Biochemist: Here are the two sequences, starting with the target, a TIR domain-containing protein from Micromonospora: MNAFVSYSRRDNPLGRLAEIEALLSRIDTIYIDDLHHPLDVDRHVAVIAALDAADAFIAVASPHYPQTPWTRYEVKEAARRGLPLLLLTETDAIRSARYDELLPSCDRDSLTPQATIATA

The starting binder is a nanobody: QVQLQESGGGSVQAGGSLRLSCVASGSDSEIILMDWYRQAPGKQRELVAGITSNGKPHYGDFVKGRFTISRDNAKNTVYLQMDSLKPEDTAVYYCAAHVIDPDGTLSTYWGHGTQVTVSS

Folding the sequences together gives this model.
Amino acid sequence: MNAFVSYSRRDNPLGRLAEIEALLSRIDTIYIDDLHHPLDVDRHVAVIAALDAADAFIAVASPHYPQTPWTRYEVKEAARRGLPLLLLTETDAIRSARYDELLPSCDRDSLTPQATIATA
Amino acid sequence: QVQLQESGGGSVQAGGSLRLSCVASGSDSEIILMDWYRQAPGKQRELVAGITSNGKPHYGDFVKGRFTISRDNAKNTVYLQMDSLKPEDTAVYYCAAHVIDPDGTLSTYWGHGTQVTVSS
Repeated sequence: MNAFVSYSRRDNPLGRLAEIEALLSRIDTIYIDDLHHPLDVDRHVAVIAALDAADAFIAVASPHYPQTPWTRYEVKEAARRGLPLLLLTETDAIRSARYDELLPSCDRDSLTPQATIATA
Repeated sequence: QVQLQESGGGSVQAGGSLRLSCVASGSDSEIILMDWYRQAPGKQRELVAGITSNGKPHYGDFVKGRFTISRDNAKNTVYLQMDSLKPEDTAVYYCAAHVIDPDGTLSTYWGHGTQVTVSS
């Protein structure tokens, strides 16, 4: 299983990301951009390639997760790809998550998916 | 716990077809991804195909359009249609299920395997 791990950088410093990697160590392959990003590859290109290779999407629950353009973009792209949406809770348990839970009501008139990509 | 039962293996001539089935049964666990792996004697186990709970398929590089994975959610069954079989497809084929257990743990459960033998 290849999992894409989506998180707020504000809430998840490198030390926490290393803990998450260890918690998910039973998964064959995981992608955490700040840990696994290929050298000299644009972040957007690397994230798209990782989402294309993924079989599951894991959102890390944190206070700022639903608020950033980058995490919102990742949720939309995972849903568009038909990936199972999972949540890693603050108690380090995993459950299924609904799309509207990961991407709570947003201003649909203010941004387009392409504009969201440009601001990430 | 999830229990997996493979069926549909057997012997065929090169160029022939087989359809493998994997029935998942048993527990309160949520299946997010089901895979087929194969292992030939003296070789490492390799991914053949997988399908997400949302119906997104993926295939190992060697498949090259010869195999098709599908699922029947009503029967908790995954199928592998194998066409244009070659002697190098001879292996034990294993079903795997990636699940969320009730305690919030990601787990992988394995079937016992079904033999596929392709004669030249």

Where does it sit?

Structural biologist: Numbering sequentially along each chain, the binder's CDR1 covers target M1 and L86, CDR2 meets target D55 and the G82 to P84 loop, and CDR3 lies along the target strand around I94. Both the structures and the binding changes are computed, not measured.

Biochemist: With that nanobody as the baseline, what's the likely effect of I32L, D103E and G104A?

Structural biologist: Likely a large loss in binding. Binder I32 packs against target M1 and L86, D103 grazes target A93, and G104 makes a backbone hydrogen bond with target I94. The edits look mild, but the variant has no reliable pose, so I can't single one out.

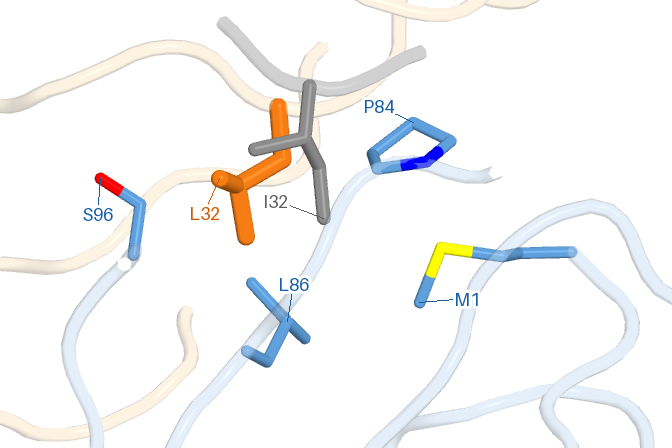
I32L near target M1, P84, L86 and S96, with the old side chain gray, the new one orange and target residues blue. Here and below, any dashes link polar atoms that lie close in one sampled model; only those that persist from model to model count as bonds in the text.

Biochemist: After K56E, how well does it bind?

Structural biologist: Probably far less well. Binder K56 donates a hydrogen bond to the backbone of target A54 and rests on target L83. Glutamate can't donate that bond and reverses the charge near target D55, which may explain why the pose changes, leaving E56 just brushing target A93.

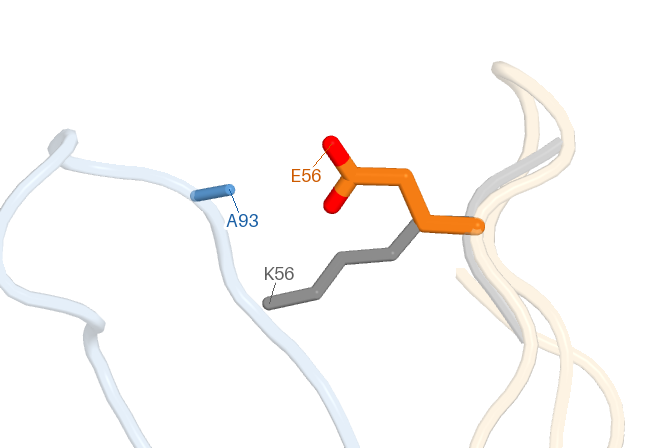
K56E by target A93, with the old binder overlaid on the new pose.

Biochemist: Should I worry about I32F, T52E and N54F?

Structural biologist: Yes, binding is predicted to worsen sharply. Binder T52 sits against target D55 and P84, while N54 hydrogen-bonds to the backbone of target G82 and L83. No pose is dependable, but an acid beside D55 and a ring unable to make N54's bonds are plausible liabilities.

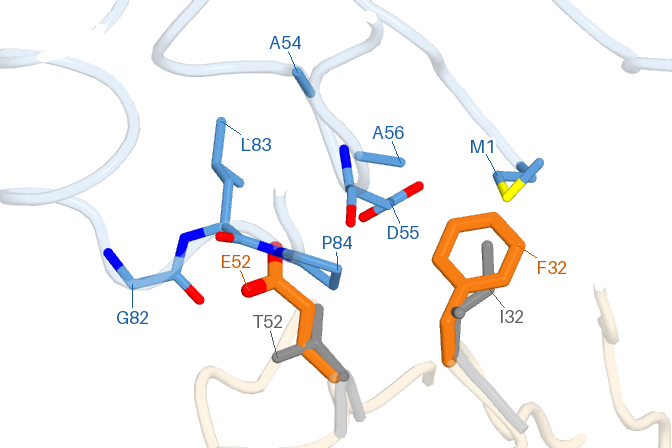
I32F and T52E, overlaid on the baseline pose, near target M1, D55 and P84.

Biochemist: Should T52R, N54E and G104E bind worse than the baseline?

Structural biologist: Yes, far worse, by prediction. The binder finds no convincing position. Glutamate at 54 would lack the amide that can donate to the target backbone, though the other edits could matter as much.

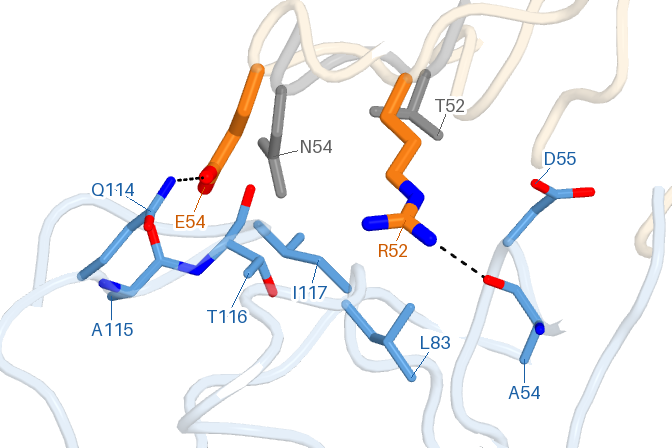
T52R and N54E with target A54, D55 and L83.

Biochemist: Does T52R alone improve binding?

Structural biologist: No, predicted binding falls steeply, again without a trustworthy pose. Arginine might seem a natural partner for target D55, but I suspect it is too long for threonine's place against D55 and P84.

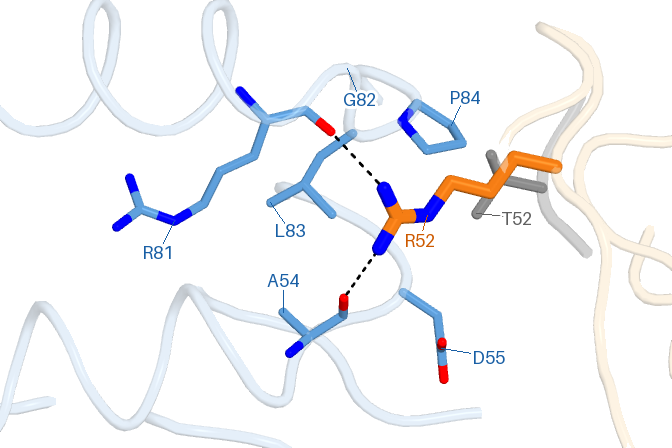
T52R beside target D55 and the R81 to P84 stretch.

Biochemist: What is the expected outcome of T52N?

Structural biologist: Probably much diminished binding. Asparagine is close to threonine in size, yet the pose is uncertain here too. Bulk can't be the whole story at 52, and the contacts don't explain this loss.

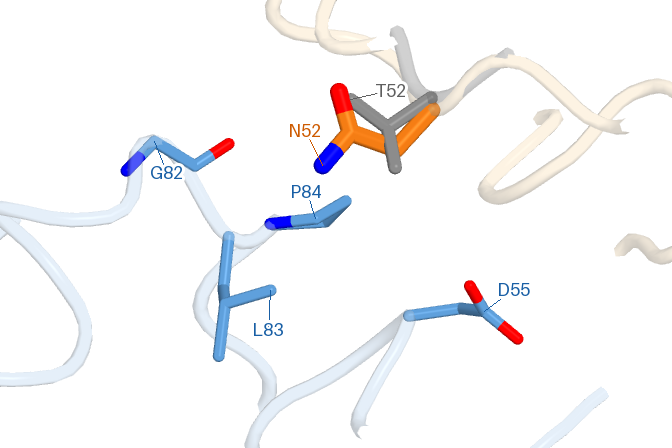
T52N, overlaid on the baseline pose, near target D55 and P84.

Biochemist: What are E30F, I32L and L33N likely to do?

Structural biologist: Likely weaken binding greatly. There is no firm pose to inspect, but phenylalanine can't make binder E30's hydrogen bond to target S96, and asparagine puts a polar group where L33 covers target M1. Either could hurt, as could reshaping I32.

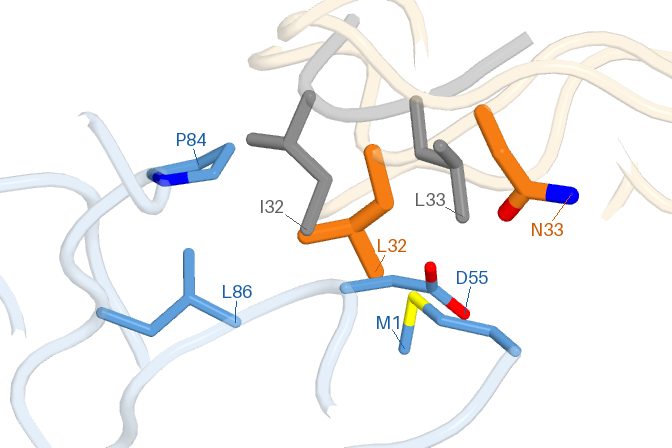
I32L and L33N near target M1, D55 and L86.

Biochemist: How well does it bind after I32T, T52L and K56E?

Structural biologist: Probably far less well, and with no settled pose. K56E is already costly alone, so this trial says little about a polar threonine against target M1 and L86, or a leucine against target D55.

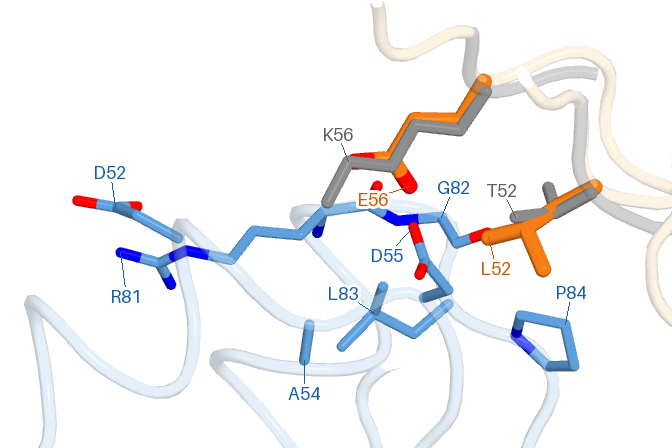
T52L and K56E, overlaid on the baseline pose, near target A54, D55 and L83.

Biochemist: Is there reason to worry about T52I, G104M and L106M?

Structural biologist: Yes, the prediction is far worse. Binder L106 lies against target I27 and I94. Methionine stays hydrophobic but is more flexible, and isoleucine removes T52's hydroxyl. Without a credible pose, I can't separate these from G104M.

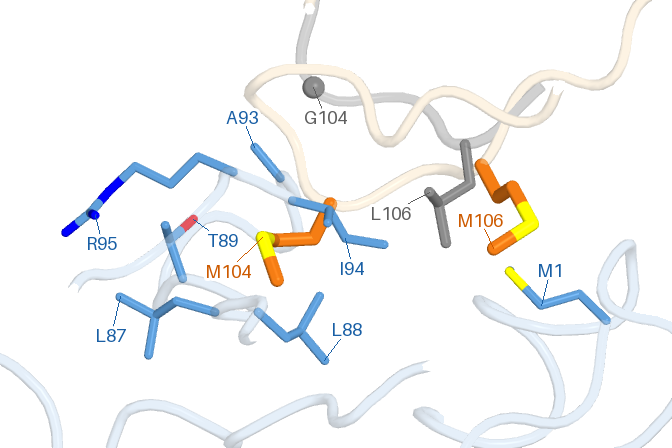
L106M and G104M, overlaid on the baseline pose, near target M1, A93 and I94.

Biochemist: Would I32M, T52H and N54W fall below the baseline?

Structural biologist: Yes, predicted binding is far below it. Two rings replace small polar side chains facing the target's G82 to P84 loop. Crowding is a reasonable guess, but the binder can't be placed with confidence.

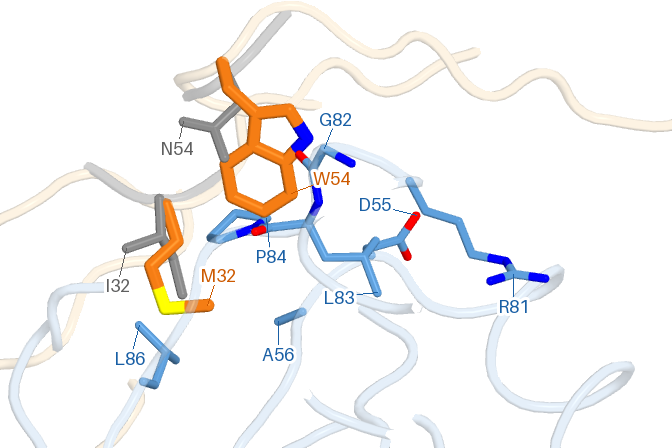
N54W and I32M, overlaid on the baseline pose, near target G82, L83, P84 and L86.

Biochemist: Do S53M, G104F and L106F make it bind better?

Structural biologist: No, it is predicted to bind worse, though less drastically. Binder M53 packs on target P84, which serine hardly reached. F104 keeps the backbone bond to target I94 and adds contact with target A93, so that bond doesn't require glycine. F106 keeps target I27 but trades I94 for M1, which may outweigh the added packing.

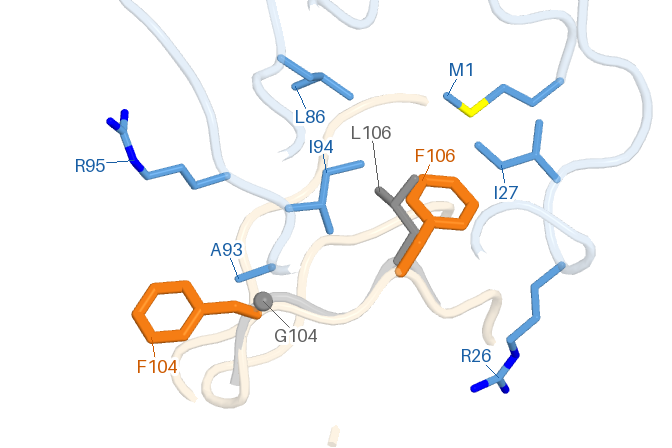
L106F and G104F among target M1, I27, A93 and I94.

Biochemist: What outcome is expected from T52I, I100V and G104A?

Structural biologist: Probably much weaker binding. Binder I100 rests on target I94 and R95, and valine would reach less far. But positions 52 and 104 change too, and no reliable pose emerges. The starting design remains the baseline.

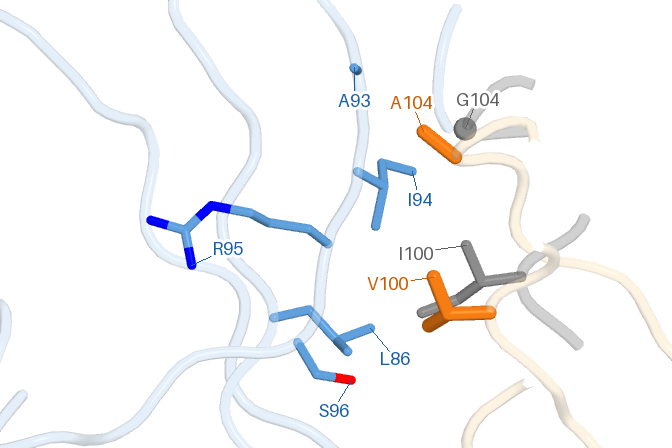
I100V and G104A beside the target strand from A93 to S96.

Biochemist: What's the likely effect of T52N, G104R and T108K?

Structural biologist: Likely a gain in binding, so all three go into the baseline. Binder K108 forms a salt bridge with target D28, where threonine had no steady partner. R104 keeps the backbone bond to target I94 and packs on A93 and I94, despite the like charge of target R95 nearby. N52 retains target P84 and hydrogen-bonds to the backbone of D55, while binder L106 gains target L86. Since T52N loses alone, its company evidently matters, but no single edit can take the credit.

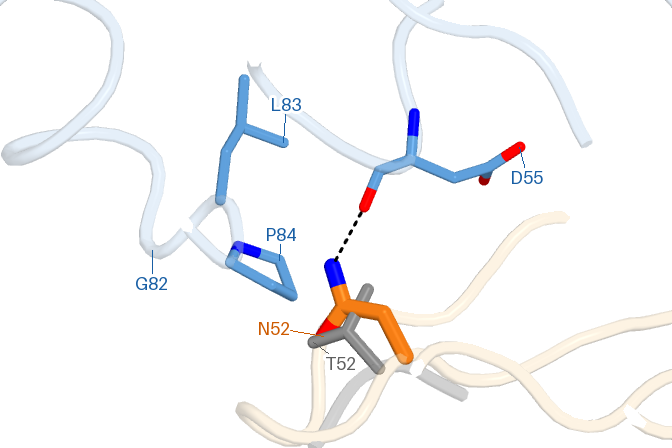
T52N with target D55, G82, L83 and P84.

Biochemist: From that baseline, how well does it bind after L106T?

Structural biologist: Probably far less well. Binder L106 now spans target I27, L86 and I94, a hydrophobic cluster. Threonine is shorter and partly polar, so it presumably can't fill that space, and the pose becomes unreliable.

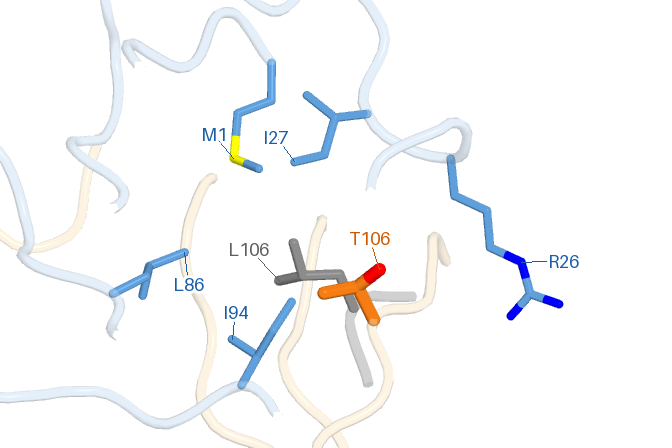
L106T, overlaid on the baseline pose, near target I27, L86 and I94.

Biochemist: Should E30K, K56R and I100A concern me?

Structural biologist: Yes, binding is predicted to drop heavily, with no clear pose. The edits reverse the charge of target S96's partner, enlarge the group bonding to target A54, and remove most of the side chain lying along target I94 to S96. Any could contribute.

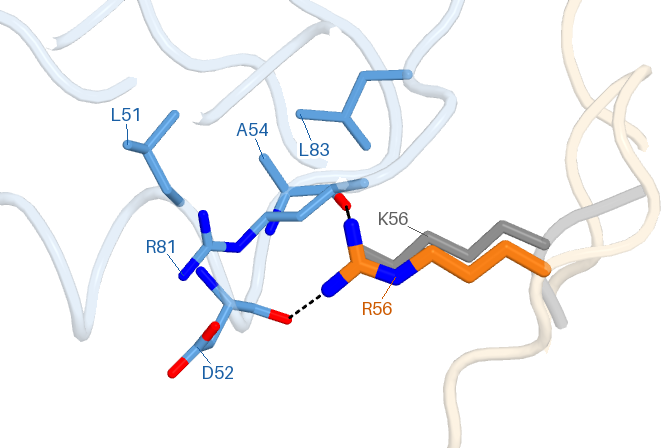
K56R near target D52, A54 and R81.

Biochemist: Should D35T, K56I and K108D bind worse than the baseline?

Structural biologist: Yes, worse in the prediction. Binder D108 faces target D28 with a like charge, replacing the salt bridge. I56 touches target G82 but loses the bond to A54, and T35 gives up a faint contact with target M1. Binder N52 also loses its bond to target D55, though I100 gains target L86. Repulsion is a natural suspect, but it isn't isolated.

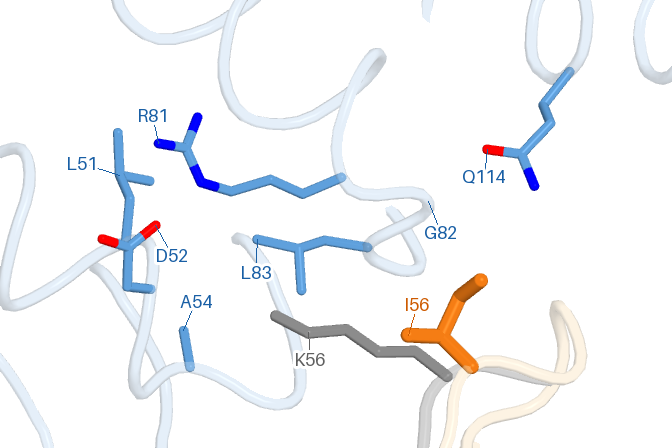
K56I near target A54, R81, G82 and L83.

Biochemist: Does L33W improve binding?

Structural biologist: No, predicted binding is far worse. Tryptophan keeps target M1 and swaps D55 for I27. Elsewhere, binder I32 loses target P84, N54 loses its packing on target G82, and L106 loses target L86. The large ring seems to gain a local contact by unseating all three loops.

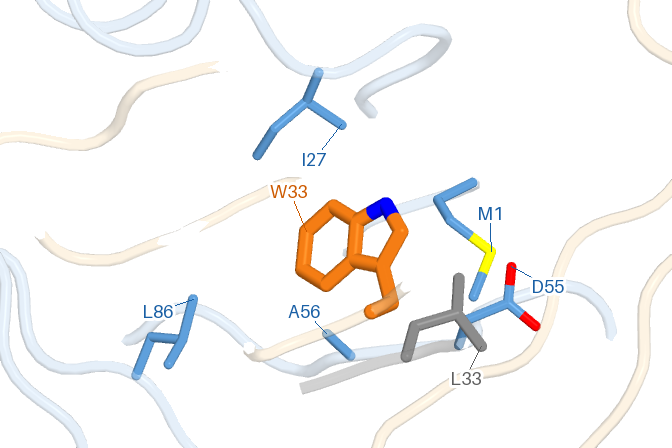
L33W among target M1, I27, D55 and L86.

Biochemist: What do you expect from I100L, R104F and L106M?

Structural biologist: Probably greatly diminished binding. Binder L100 leaves the target strand and only grazes target R26. F104 has no steady contact, even through its backbone, and M106 keeps only target I94. Binder I32 also loses target L86. Hydrophobic character alone apparently doesn't hold CDR3 in place.

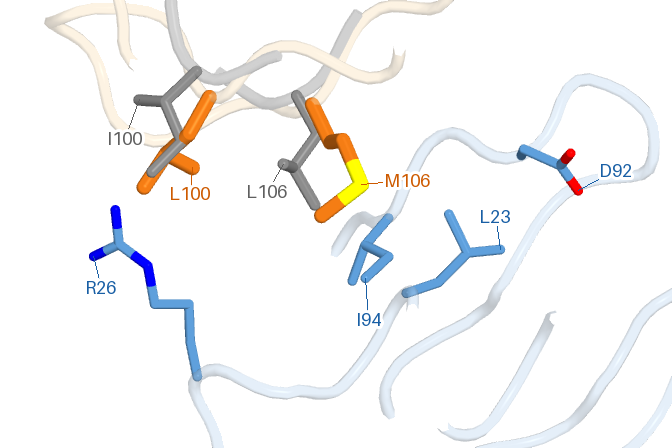
L106M and I100L near target R26 and I94, with the old binder overlaid on the new pose.

Biochemist: What is H58K likely to do?

Structural biologist: Likely improve binding, and it joins the baseline. Binder H58 hydrogen-bonds to target D55, whereas lysine forms a salt bridge, plausibly because it carries a full positive charge. Binder I32 shifts from target P84 to M1, and N52 loses its bond to D55's backbone, so the gain doesn't need that bond.

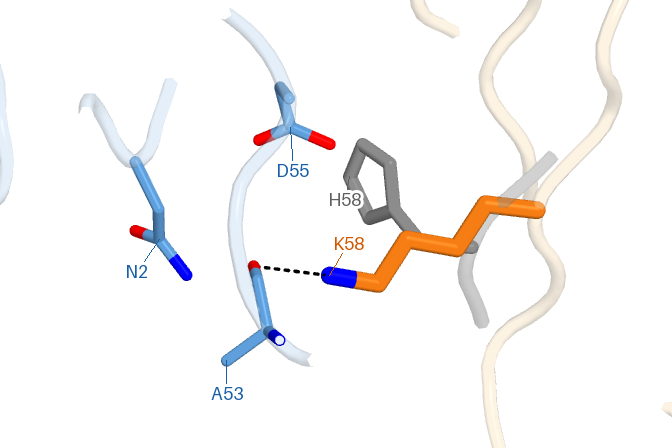
H58K with target N2, A53 and D55.

Biochemist: Which design is best overall?

Structural biologist: The one carrying T52N, H58K, G104R and T108K, which has a confidently modelled interface and is predicted to bind far better than the start: QVQLQESGGGSVQAGGSLRLSCVASGSDSEIILMDWYRQAPGKQRELVAGINSNGKPKYGDFVKGRFTISRDNAKNTVYLQMDSLKPEDTAVYYCAAHVIDPDRTLSKYWGHGTQVTVSS

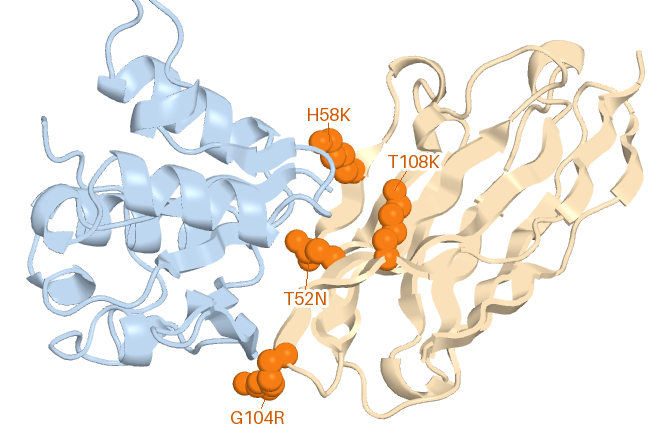
The final complex, with the target pale blue, the binder pale orange and side chains that differ from the start as orange spheres.

Biochemist: So what does this target want from a binder?

Structural biologist: The predictions favor a closely fitted hydrophobic center with polar contacts around it. Binder I32 and L33 cover target M1, I100 lies on target I94 and R95, and L106 spans target I27, L86 and I94. Binder 104 pairs with the backbone of I94 and accommodates arginine, while E30 bonds to target S96.

They also favor lysines at binder 58 and 108, opposite target D55 and D28, although only 58 has a trial to itself. Binder N52, N54 and K56 supply hydrogen bonds to the target backbone from R81 to L83, with N52 favored only alongside R104 and K108. Avoid acids at 56 and probably 108, a large ring at 33, a small polar residue at 106, and changing 52 without regard to the rest of the interface.